Researcher: The target is PTS sugar transporter subunit IIB from Peptoniphilaceae, with this sequence: MDIKNIRVDSRGIHGQVAVSWIPNLMVNRIIVVDNDILNDNVQKNILKMAKPQNVKLSIISINRFKERLLEKDAYLGESIMVIFTKFSTLYDLIDFSSDLKEINLANISNQKGYSMIKNTVYLSDEEIQMAEDLQEKGVKFYHQMVVESKKEYIEF

The starting minibinder is: MLTKEQIKELQGLHVEVKKAILKVQEMYAESKSEEGKKKYDQIDFALLLIYKAFPAPGQKVKAVD

Here is the predicted structure of the unmutated complex.
């Protein structure tokens, strides 16, 4: 599996992703990893409508994504962007931290009791602890809203 | 229906309009105000609409010729 970019983005596929990130990285498949979207026809249709015309879309469960990471020929010859719509999904993948490596916290919506980590990035206390655990496993976090800006690395 | 020359012109306009709107959106990317964040999102939606509305460079489109 040739993963070009991994992001956490509560908005899924939006203009910056479709128009800037995907073409710049020459991605030809988007994998959205989310157990809830699989059974939500409205959210699936929003993602299908938002994706670039020449880009394949896979919406898969966390367990299916783990299976794909273990397969030596999964998506062979494809350039992949992985999108997580929730931060906590990364923690379910903590045993696969060597495959994740570097993750863009692009947009995570605010909620009551959440702390602002970067502009447009909010985490609960529990999610901050998850981020610390993931960093101990070798995952690097950064924030980058647009392709032209510098990566702002985040220490938890 | 459009001619081959008109399609090529629209493909060039696609690049120019996209470039301009991305530049405008970038100006709001660091905004901390709710108004600035809302502007960023509105511009982002406009990007998606333009991407779907104009033939992109290299996109196959039927022509009259």
């Amino acid at each position: 599996m040739d993963i070009k970019n991994i992001r956490v983005d509560s908005r899924g596929i939006h203009g910056q992703v479709a128009v800037s990130w995907i073409p710049n990285l020459m991605v030809n498949r988007i994998i959205v990893v989310d157990n809830d979207i699989l059974n939500d026809n409205v959210q699936k249709n929003i993602l299908k409508m938002a994706k670039p015309q020449n880009v394949k879309l896979s919406i898969i469960s966390i367990n299916r994504f783990k299976e794909r990471l273990l397969e030596k020929d999964a998506y062979l010859g494809e350039s992949i962007m992985v999108i997580f719509t929730k931060f906590s999904t990364l923690y379910d993948l903590i045993d696969f931290s060597s495959d994740l490596k570097e993750i863009n916290l692009a947009n995570i919506s605010n909620q009551k009791g959440y702390s602002m980590i970067k502009n447009t990035v909010y985490l609960s206390d529990e999610e901050i602890q998850m981020a610390e655990d993931l960093q101990e496993k070798g995952v690097k976090f950064y924030h980058q809203m647009v392709v032209e800006s510098k990566k702002e690395y985040i220490e938890f | 229906m459009l001619t081959k020359e008109q399609i090529k012109e629209l493909q060039g306009l696609h690049v120019e309009v996209k470039k301009a709107i991305l530049k405008v959106q970038e100006m709001y990317a660091e905004s901390k105000s709710e108004e600035g964040k809302k502007k960023y999102d509105q511009i982002d939606f406009a990007l998606l609409l333009i991407y779907k509305a104009f033939p992109a460079p290299g996109q196959k489109v039927k022509a009259v010729d």

Modeller: Every structure and binding outcome discussed here comes from computation, and none has been measured.

Researcher: The first trial makes the substitutions E26R and Y40L. The binder's Glu26 sits near the target's like-charged Glu148, and Tyr40 rests against target Met145. What happens?

Modeller: The variant comes out behind in the prediction, with no reliable placement on the target. Losing the ring beside Met145 may outweigh any relief of repulsion, though either substitution could be responsible.

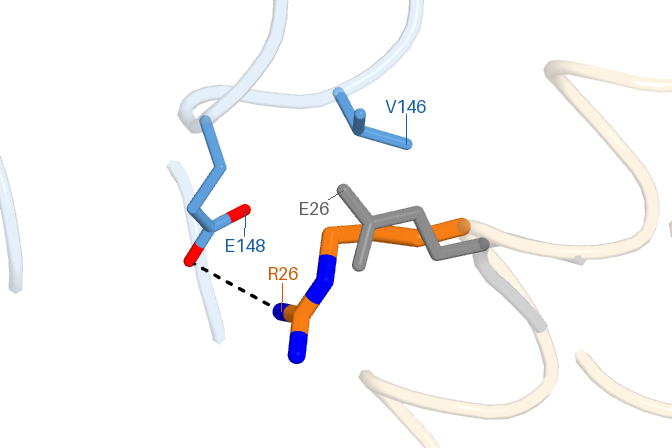
E26R near target Val146 and Glu148, with the old side chain gray, the new one orange and target residues blue. Each close-up shows one of several predicted models, with close polar atoms joined by dashes; the discussion ignores those that don't recur across predictions.

Researcher: What about E26D with Q59M, where the binder's loop residue Gln59 grazes target Gln53?

Modeller: The prediction is essentially level. Asp26 skims target Val146 and Met59 lies against Gln53, but these contacts seem to add little.

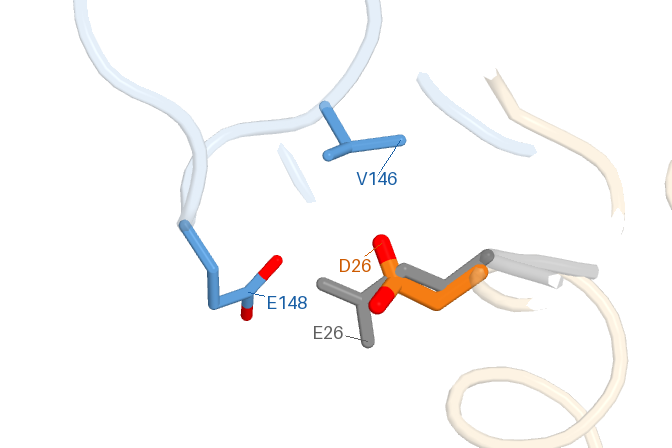
E26D with target Val146 and Glu148.

Researcher: Next come A29L, K32R and K37D. Binder Ala29 brushes target Asn119, Met145 and Val146, Lys32 brushes Asn119, and Lys37 hydrogen-bonds to target Tyr122.

Modeller: Together they are predicted to destabilize the complex, and the pose becomes uncertain. Crowding at position 29 or the charge reversal at 37 could explain it.

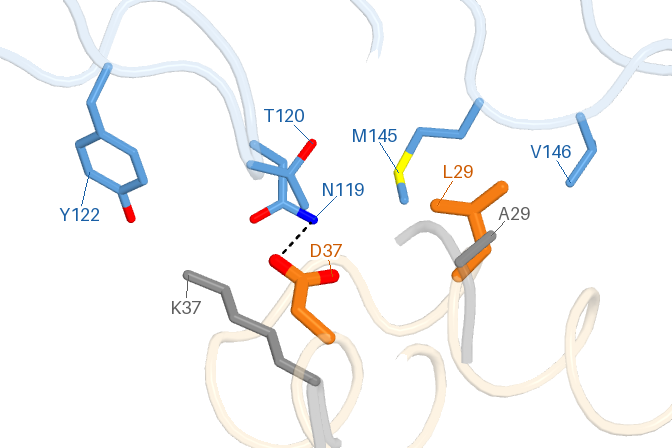
A29L and K37D with target Asn119, Thr120, Tyr122, Met145 and Val146.

Researcher: How do Y40L, D44K and L47Y fare, all in the second helix? Binder Asp44 hydrogen-bonds to target His14 and the Gly15 and Gln16 backbone, while Leu47 contacts target Gly15 and Val19.

Modeller: They come out behind in the prediction, without a dependable pose. Lysine cannot accept hydrogen bonds as a carboxylate does, which is one plausible cause.

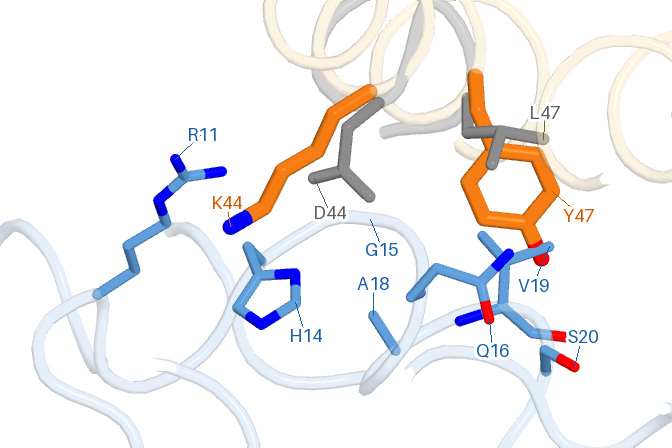
D44K and L47Y overlaid on the parent's pose, near target Arg11, His14, Gly15, Gln16 and Val19.

Researcher: And K37L, D44P and L48N? Besides those hydrogen-bonding positions, this changes binder Leu48, which nestles against target Gly15 and Ala50.

Modeller: The predicted complex is destabilized, and its arrangement is unclear. Proline may disrupt the helix, and the set also removes polar partners and a hydrophobic contact.

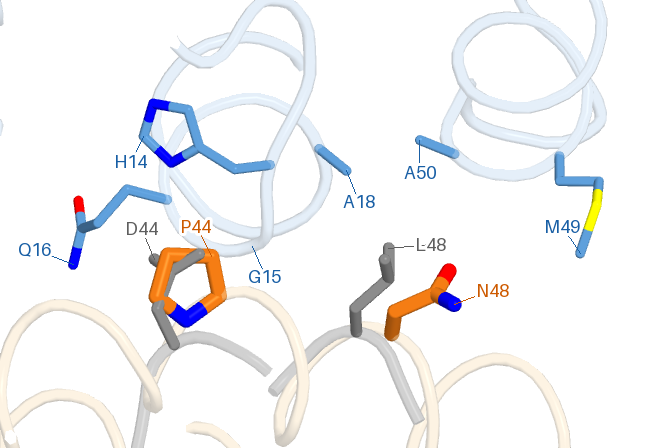
D44P and L48N overlaid on the parent's pose, near target His14, Gly15, Gln16 and Ala50.

Researcher: E30K and K32D reverse two charges. The binder's Glu30 lies near target Glu152, and Lys32 just reaches Asn119.

Modeller: The prediction hardly moves. Neither new residue holds a lasting contact, although binder Tyr51 gains a hydrogen bond to the target's Gln53 backbone. The repulsion from Glu152 probably matters little.

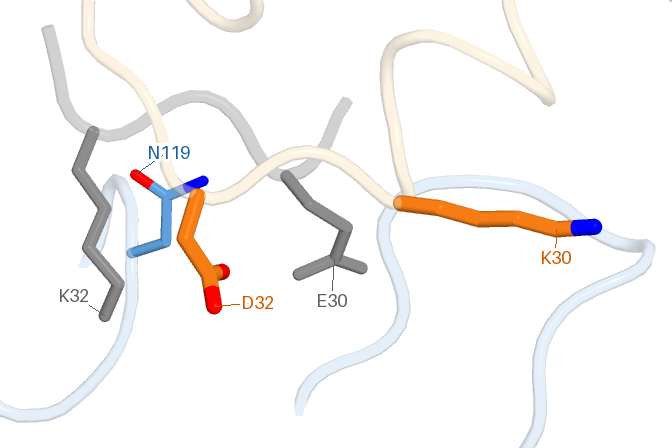
E30K and K32D with target Asn119.

Researcher: What follows from S31D, L48K and Y51W? Binder Ser31 has a backbone hydrogen bond to target Asn119, Leu48 covers Gly15 and Ala50, and Tyr51 leans on target Val19 and Pro52.

Modeller: This variant falls behind in the prediction and cannot be docked with confidence. A charge in Leu48's nonpolar site may be costly, as may the bulkier tryptophan.

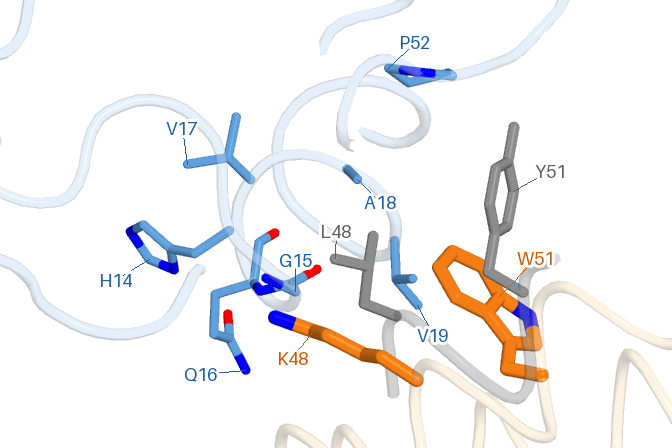
Y51W and L48K overlaid on the parent's pose, near target Gly15, Ala18, Val19 and Pro52.

Researcher: Take L22F, K32T and D41A. The binder's Leu22 lightly touches target Gln16, Val19 and Ser20, Lys32 grazes Asn119, and Asp41 forms a salt bridge with target Arg11.

Modeller: The variant comes out far ahead in the prediction and becomes the parent sequence. Phe22 packs against Gln16, Thr32 has no regular partner, and Ala41 only skims Arg11. The pose shifts: binder Ile21 meets target Gly15, and Gln25 trades its hydrogen bond to Gln16 for one to Arg11 while reaching Met145. Binder Glu26 and Glu30 leave their like-charged neighbours. The first helix may be better seated, but no single substitution can be credited.

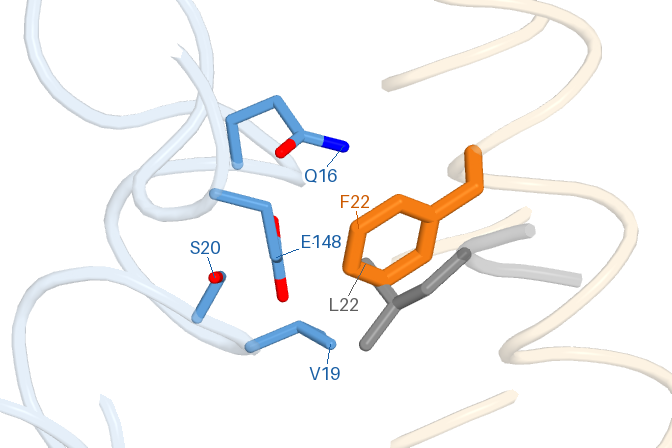
L22F with target Gln16, Val19, Ser20 and Glu148.

Researcher: On that parent, what do E34N and K37T do? Binder Glu34 now rests on target Asn110, and Lys37 hydrogen-bonds to the Asn119 backbone.

Modeller: They are predicted to destabilize the complex greatly, leaving no trustworthy pose. The shorter side chains may miss the target's loops, and both residues favor a helix less than those they replace.

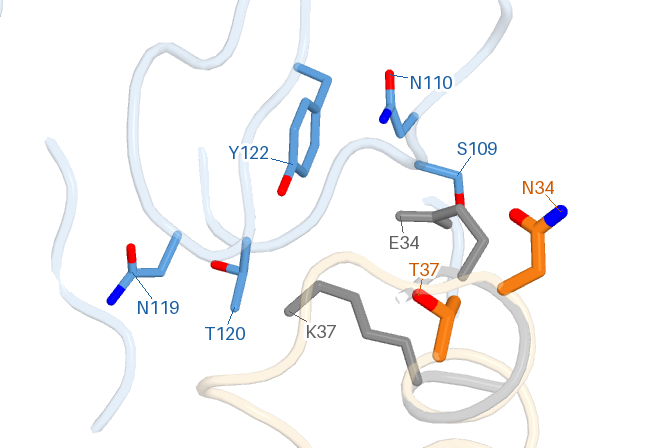
K37T and E34N overlaid on the parent's pose, near target Asn110, Asn119 and Tyr122.

Researcher: Then F22Y, K37H and Y51Q? The binder's Phe22 contacts target Gln16, Lys37 holds the Asn119 backbone, and Tyr51 covers Val19.

Modeller: The prediction puts this far behind, with the binding position unresolved. Losing Lys37's reach and Tyr51's ring together may be the cause.

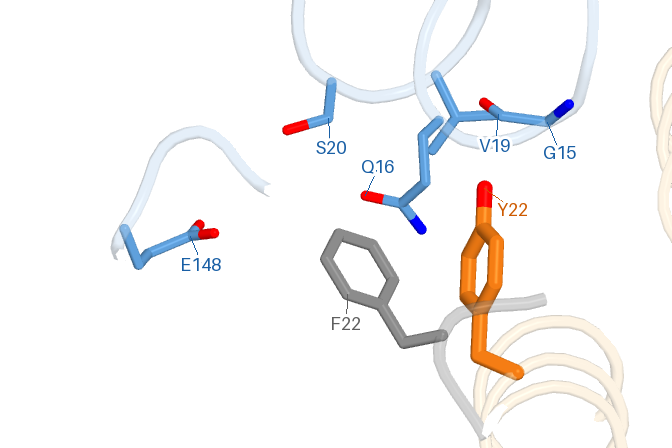
F22Y overlaid on the parent's pose, near target Gln16, Val19, Ser20 and Glu148.

Researcher: Consider K18L, D44F and Y51V. Binder Lys18 grazes target Val19 and Tyr51 packs there, while Asp44 pairs with Arg11 and hydrogen-bonds to the Gly15 backbone.

Modeller: A large destabilization is predicted, and no convincing pose emerges. Phenylalanine offers nothing to replace Asp44's polar bonds, which may be part of the reason.

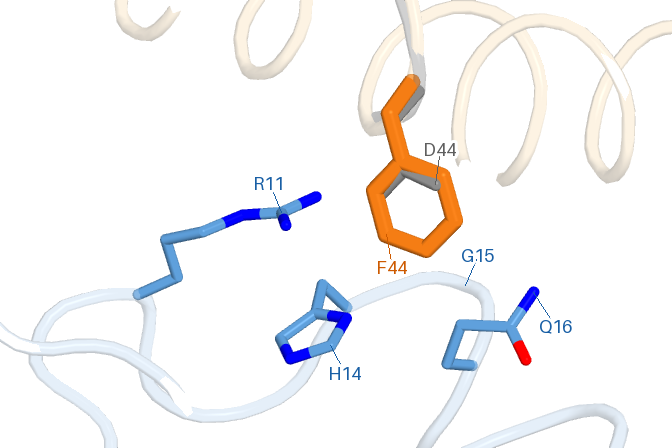
D44F overlaid on the parent's pose, near target Arg11, His14, Gly15 and Gln16.

Researcher: What of H14R and Q25E? The binder's His14 has no consistent target contact. Its Gln25 hydrogen-bonds to target Arg11 and lies against Gln16 and Met145.

Modeller: The pair is predicted to stabilize the complex and is carried into the parent sequence. Glu25 forms a salt bridge with Arg11 and hydrogen-bonds to the target's His14 and its Gly15 and Gln16 backbone. Binder Phe22 adds contacts with target Val19 and Ser20, Tyr28 hydrogen-bonds to target Asn107, and Leu48 leaves Gly15.

Backbone NH groups at the start of a helix welcome a carboxylate, especially with an arginine nearby. Since binder Arg14 stays out of contact, Glu25 is the likelier cause, though it is not tested alone.

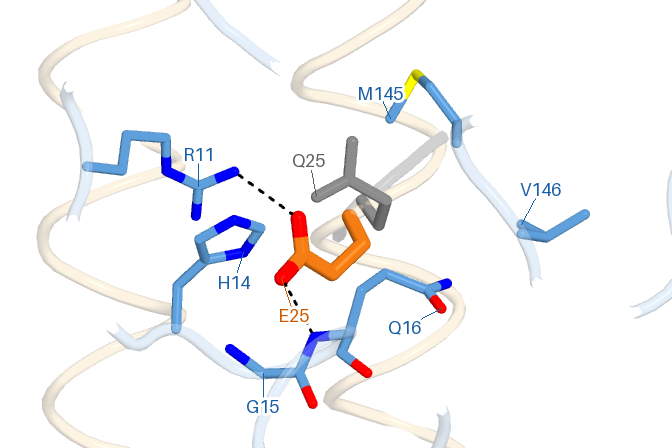
Q25E with target Arg11, His14, Gly15, Gln16 and Met145.

Researcher: Now F22Y, E34S and D44E. Binder Phe22 spans target Gln16, Val19 and Ser20, Glu34 brushes Asn110 and Tyr122, and Asp44 engages Arg11 and the Gly15 backbone.

Modeller: The variant comes out behind in the prediction. Tyr22 hydrogen-bonds to target Ser20 and Glu148 but leaves Val19, and Ser34 loses contact. Glu44 keeps the salt bridge and bonds to target His14 and the Gly15 and Gln16 backbone, while Glu25 loses His14 and Gly15. The longer acid may be competing with Glu25 for the same site.

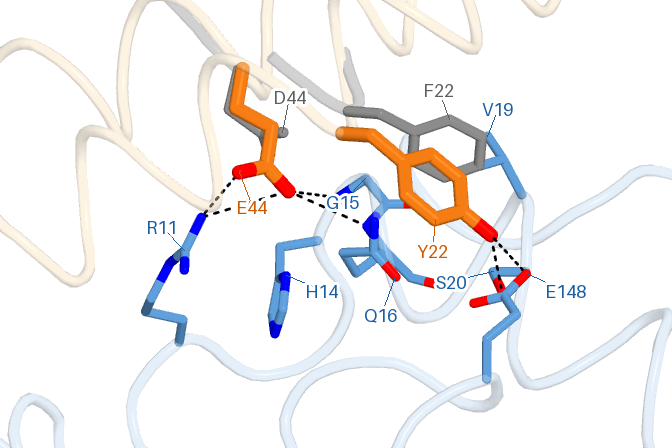
F22Y and D44E with target Arg11, His14, Gly15, Gln16, Ser20 and Glu148.

Researcher: Neither binder Glu5 nor Phe54 regularly touches the target. What do E5K and F54L do?

Modeller: Predicted stability stays about the same. Both positions remain off the interface, which probably explains it, although binder Phe45 picks up target Met49.

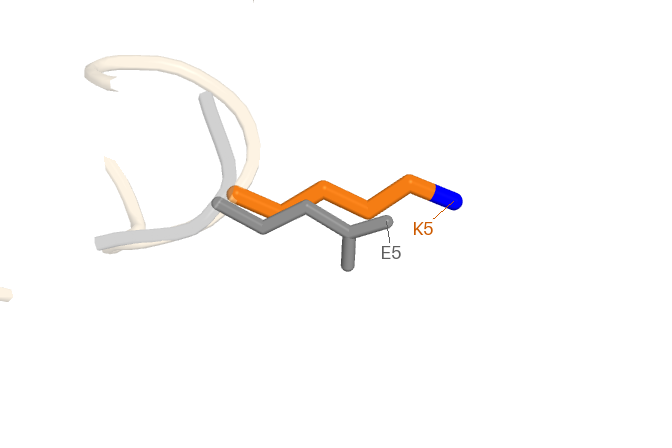
E5K, with no target residue close enough to draw.

Researcher: And A41D with A63V? Binder Ala41 skims target Arg11, and Ala63 has no steady partner.

Modeller: This comes out roughly even in the prediction. Asp41 regains its salt bridge, Val63 remains unengaged, and binder Tyr28 loses target Thr120. With Glu25 and Asp44 already beside Arg11, another acid may have little to offer.

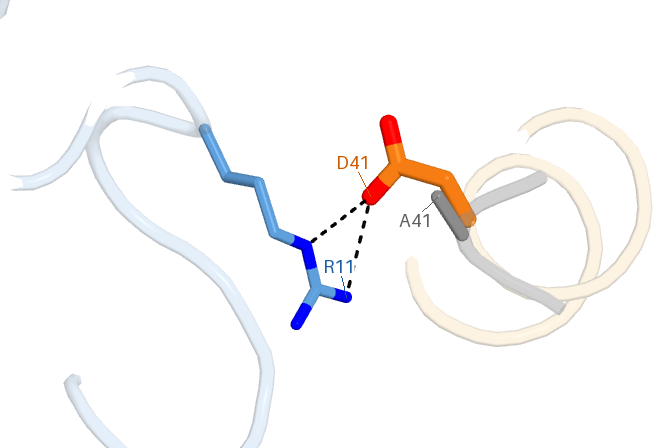
A41D with target Arg11.

Researcher: How about Y28Q, L48S and Y51F? Binder Tyr28 packs against target Arg11, Asn107 and Thr120, Leu48 against His14, Ala18 and Ala50, and Tyr51 against Val19.

Modeller: They are predicted to destabilize the complex. Phe51 keeps Val19, but Gln28 offers only a hydrogen bond to Arg11, and Ser48 scarcely reaches Gly15. Binder Asp44 also loses its salt bridge. Reduced packing at 28 and 48 is a likely cause.

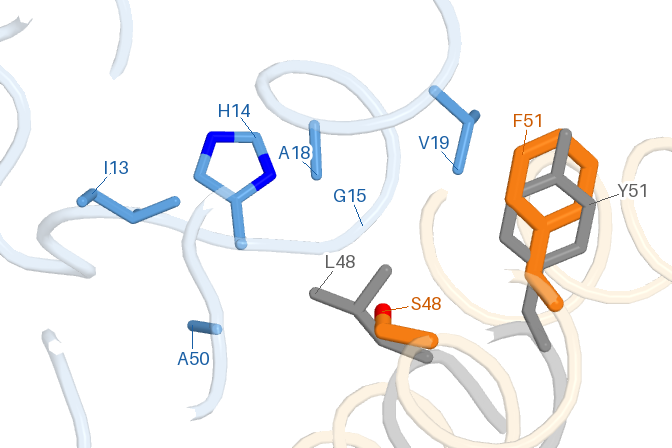
L48S and Y51F with target His14, Gly15, Ala18, Val19 and Ala50.

Researcher: What if Y28Q comes with K37H and K52Y? Binder Lys37 bonds to the target's Asn119 backbone, and Lys52 lies along target Met49 and Lys51, hydrogen-bonding to their backbone.

Modeller: The prediction places it behind the parent sequence. Gln28 touches only Arg11, and His37 loses its hold. Tyr52 packs on target Ala50, Lys51 and Pro52 and makes backbone hydrogen bonds, but apparently does not make up for those losses.

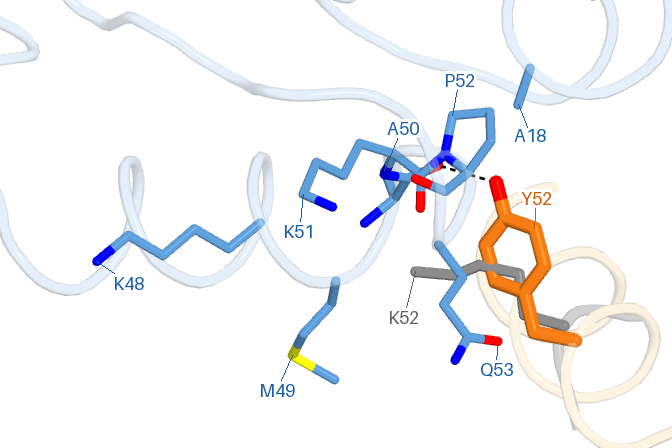
K52Y with target Met49, Ala50, Lys51 and Pro52.

Researcher: What about Y51P and K52M, replacing the binder's ring on target Val19 and its lysine along Met49 and Lys51?

Modeller: The predicted complex is less stable. Pro51 has no steady contact. Met52 still touches Met49 and makes a backbone hydrogen bond to target Gln53, but lacks the lysine's bonds. Those losses, or proline distorting the helix end, could account for it.

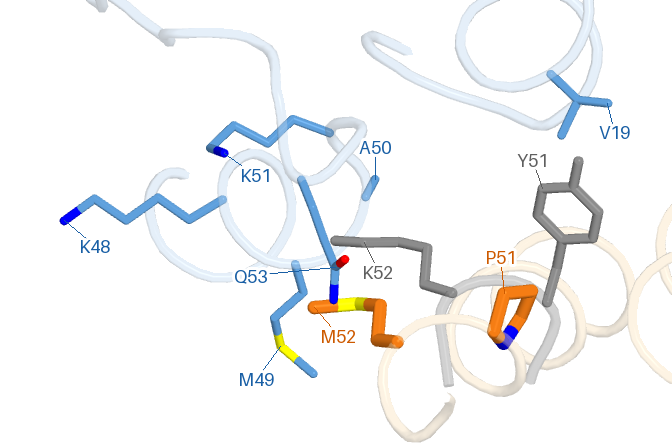
K52M and Y51P with target Val19, Met49, Lys51 and Gln53.

Researcher: Which design is best overall?

Modeller: The one carrying H14R, L22F, Q25E, K32T and D41A, which comes out far ahead of the start in the prediction and has a confidently modelled interface: MLTKEQIKELQGLRVEVKKAIFKVEEMYAESTSEEGKKKYAQIDFALLLIYKAFPAPGQKVKAVD

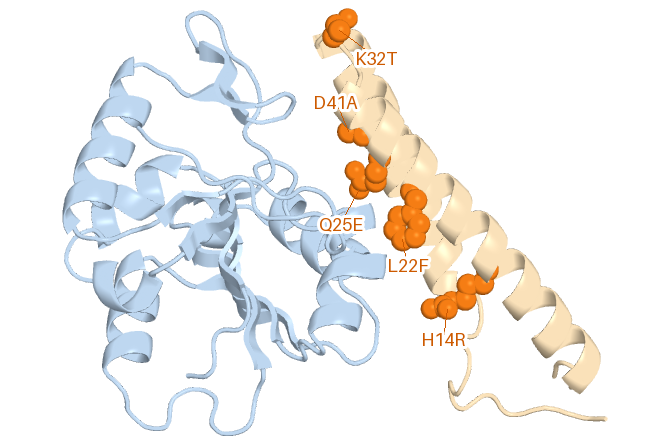
The final complex, with the target pale blue, the binder pale orange and side chains that differ from the start as orange spheres.

Researcher: So what does this target want from a binder?

Modeller: The predictions favor acids at binder positions 25 and 44, preferably glutamate and aspartate respectively, facing target Arg11 and the backbone around Gly15. Around them they favor close packing: binder Ile21, Phe22 and Tyr51 on target Val19, Tyr28 against Arg11, Asn107 and Thr120, and Leu48 against His14, Ala18 and Ala50. Long lysines at binder positions 37 and 52 reach target backbone at the edges.

The predictions disfavor variants that replace Asp44, put polar residues at 48, remove the rings at 28 or 51, shorten Lys37, or place proline in the second helix. Extra charge pairing at 30 or 41 brings no predicted gain. Because substitutions always come in groups, each preference for a single position remains an inference.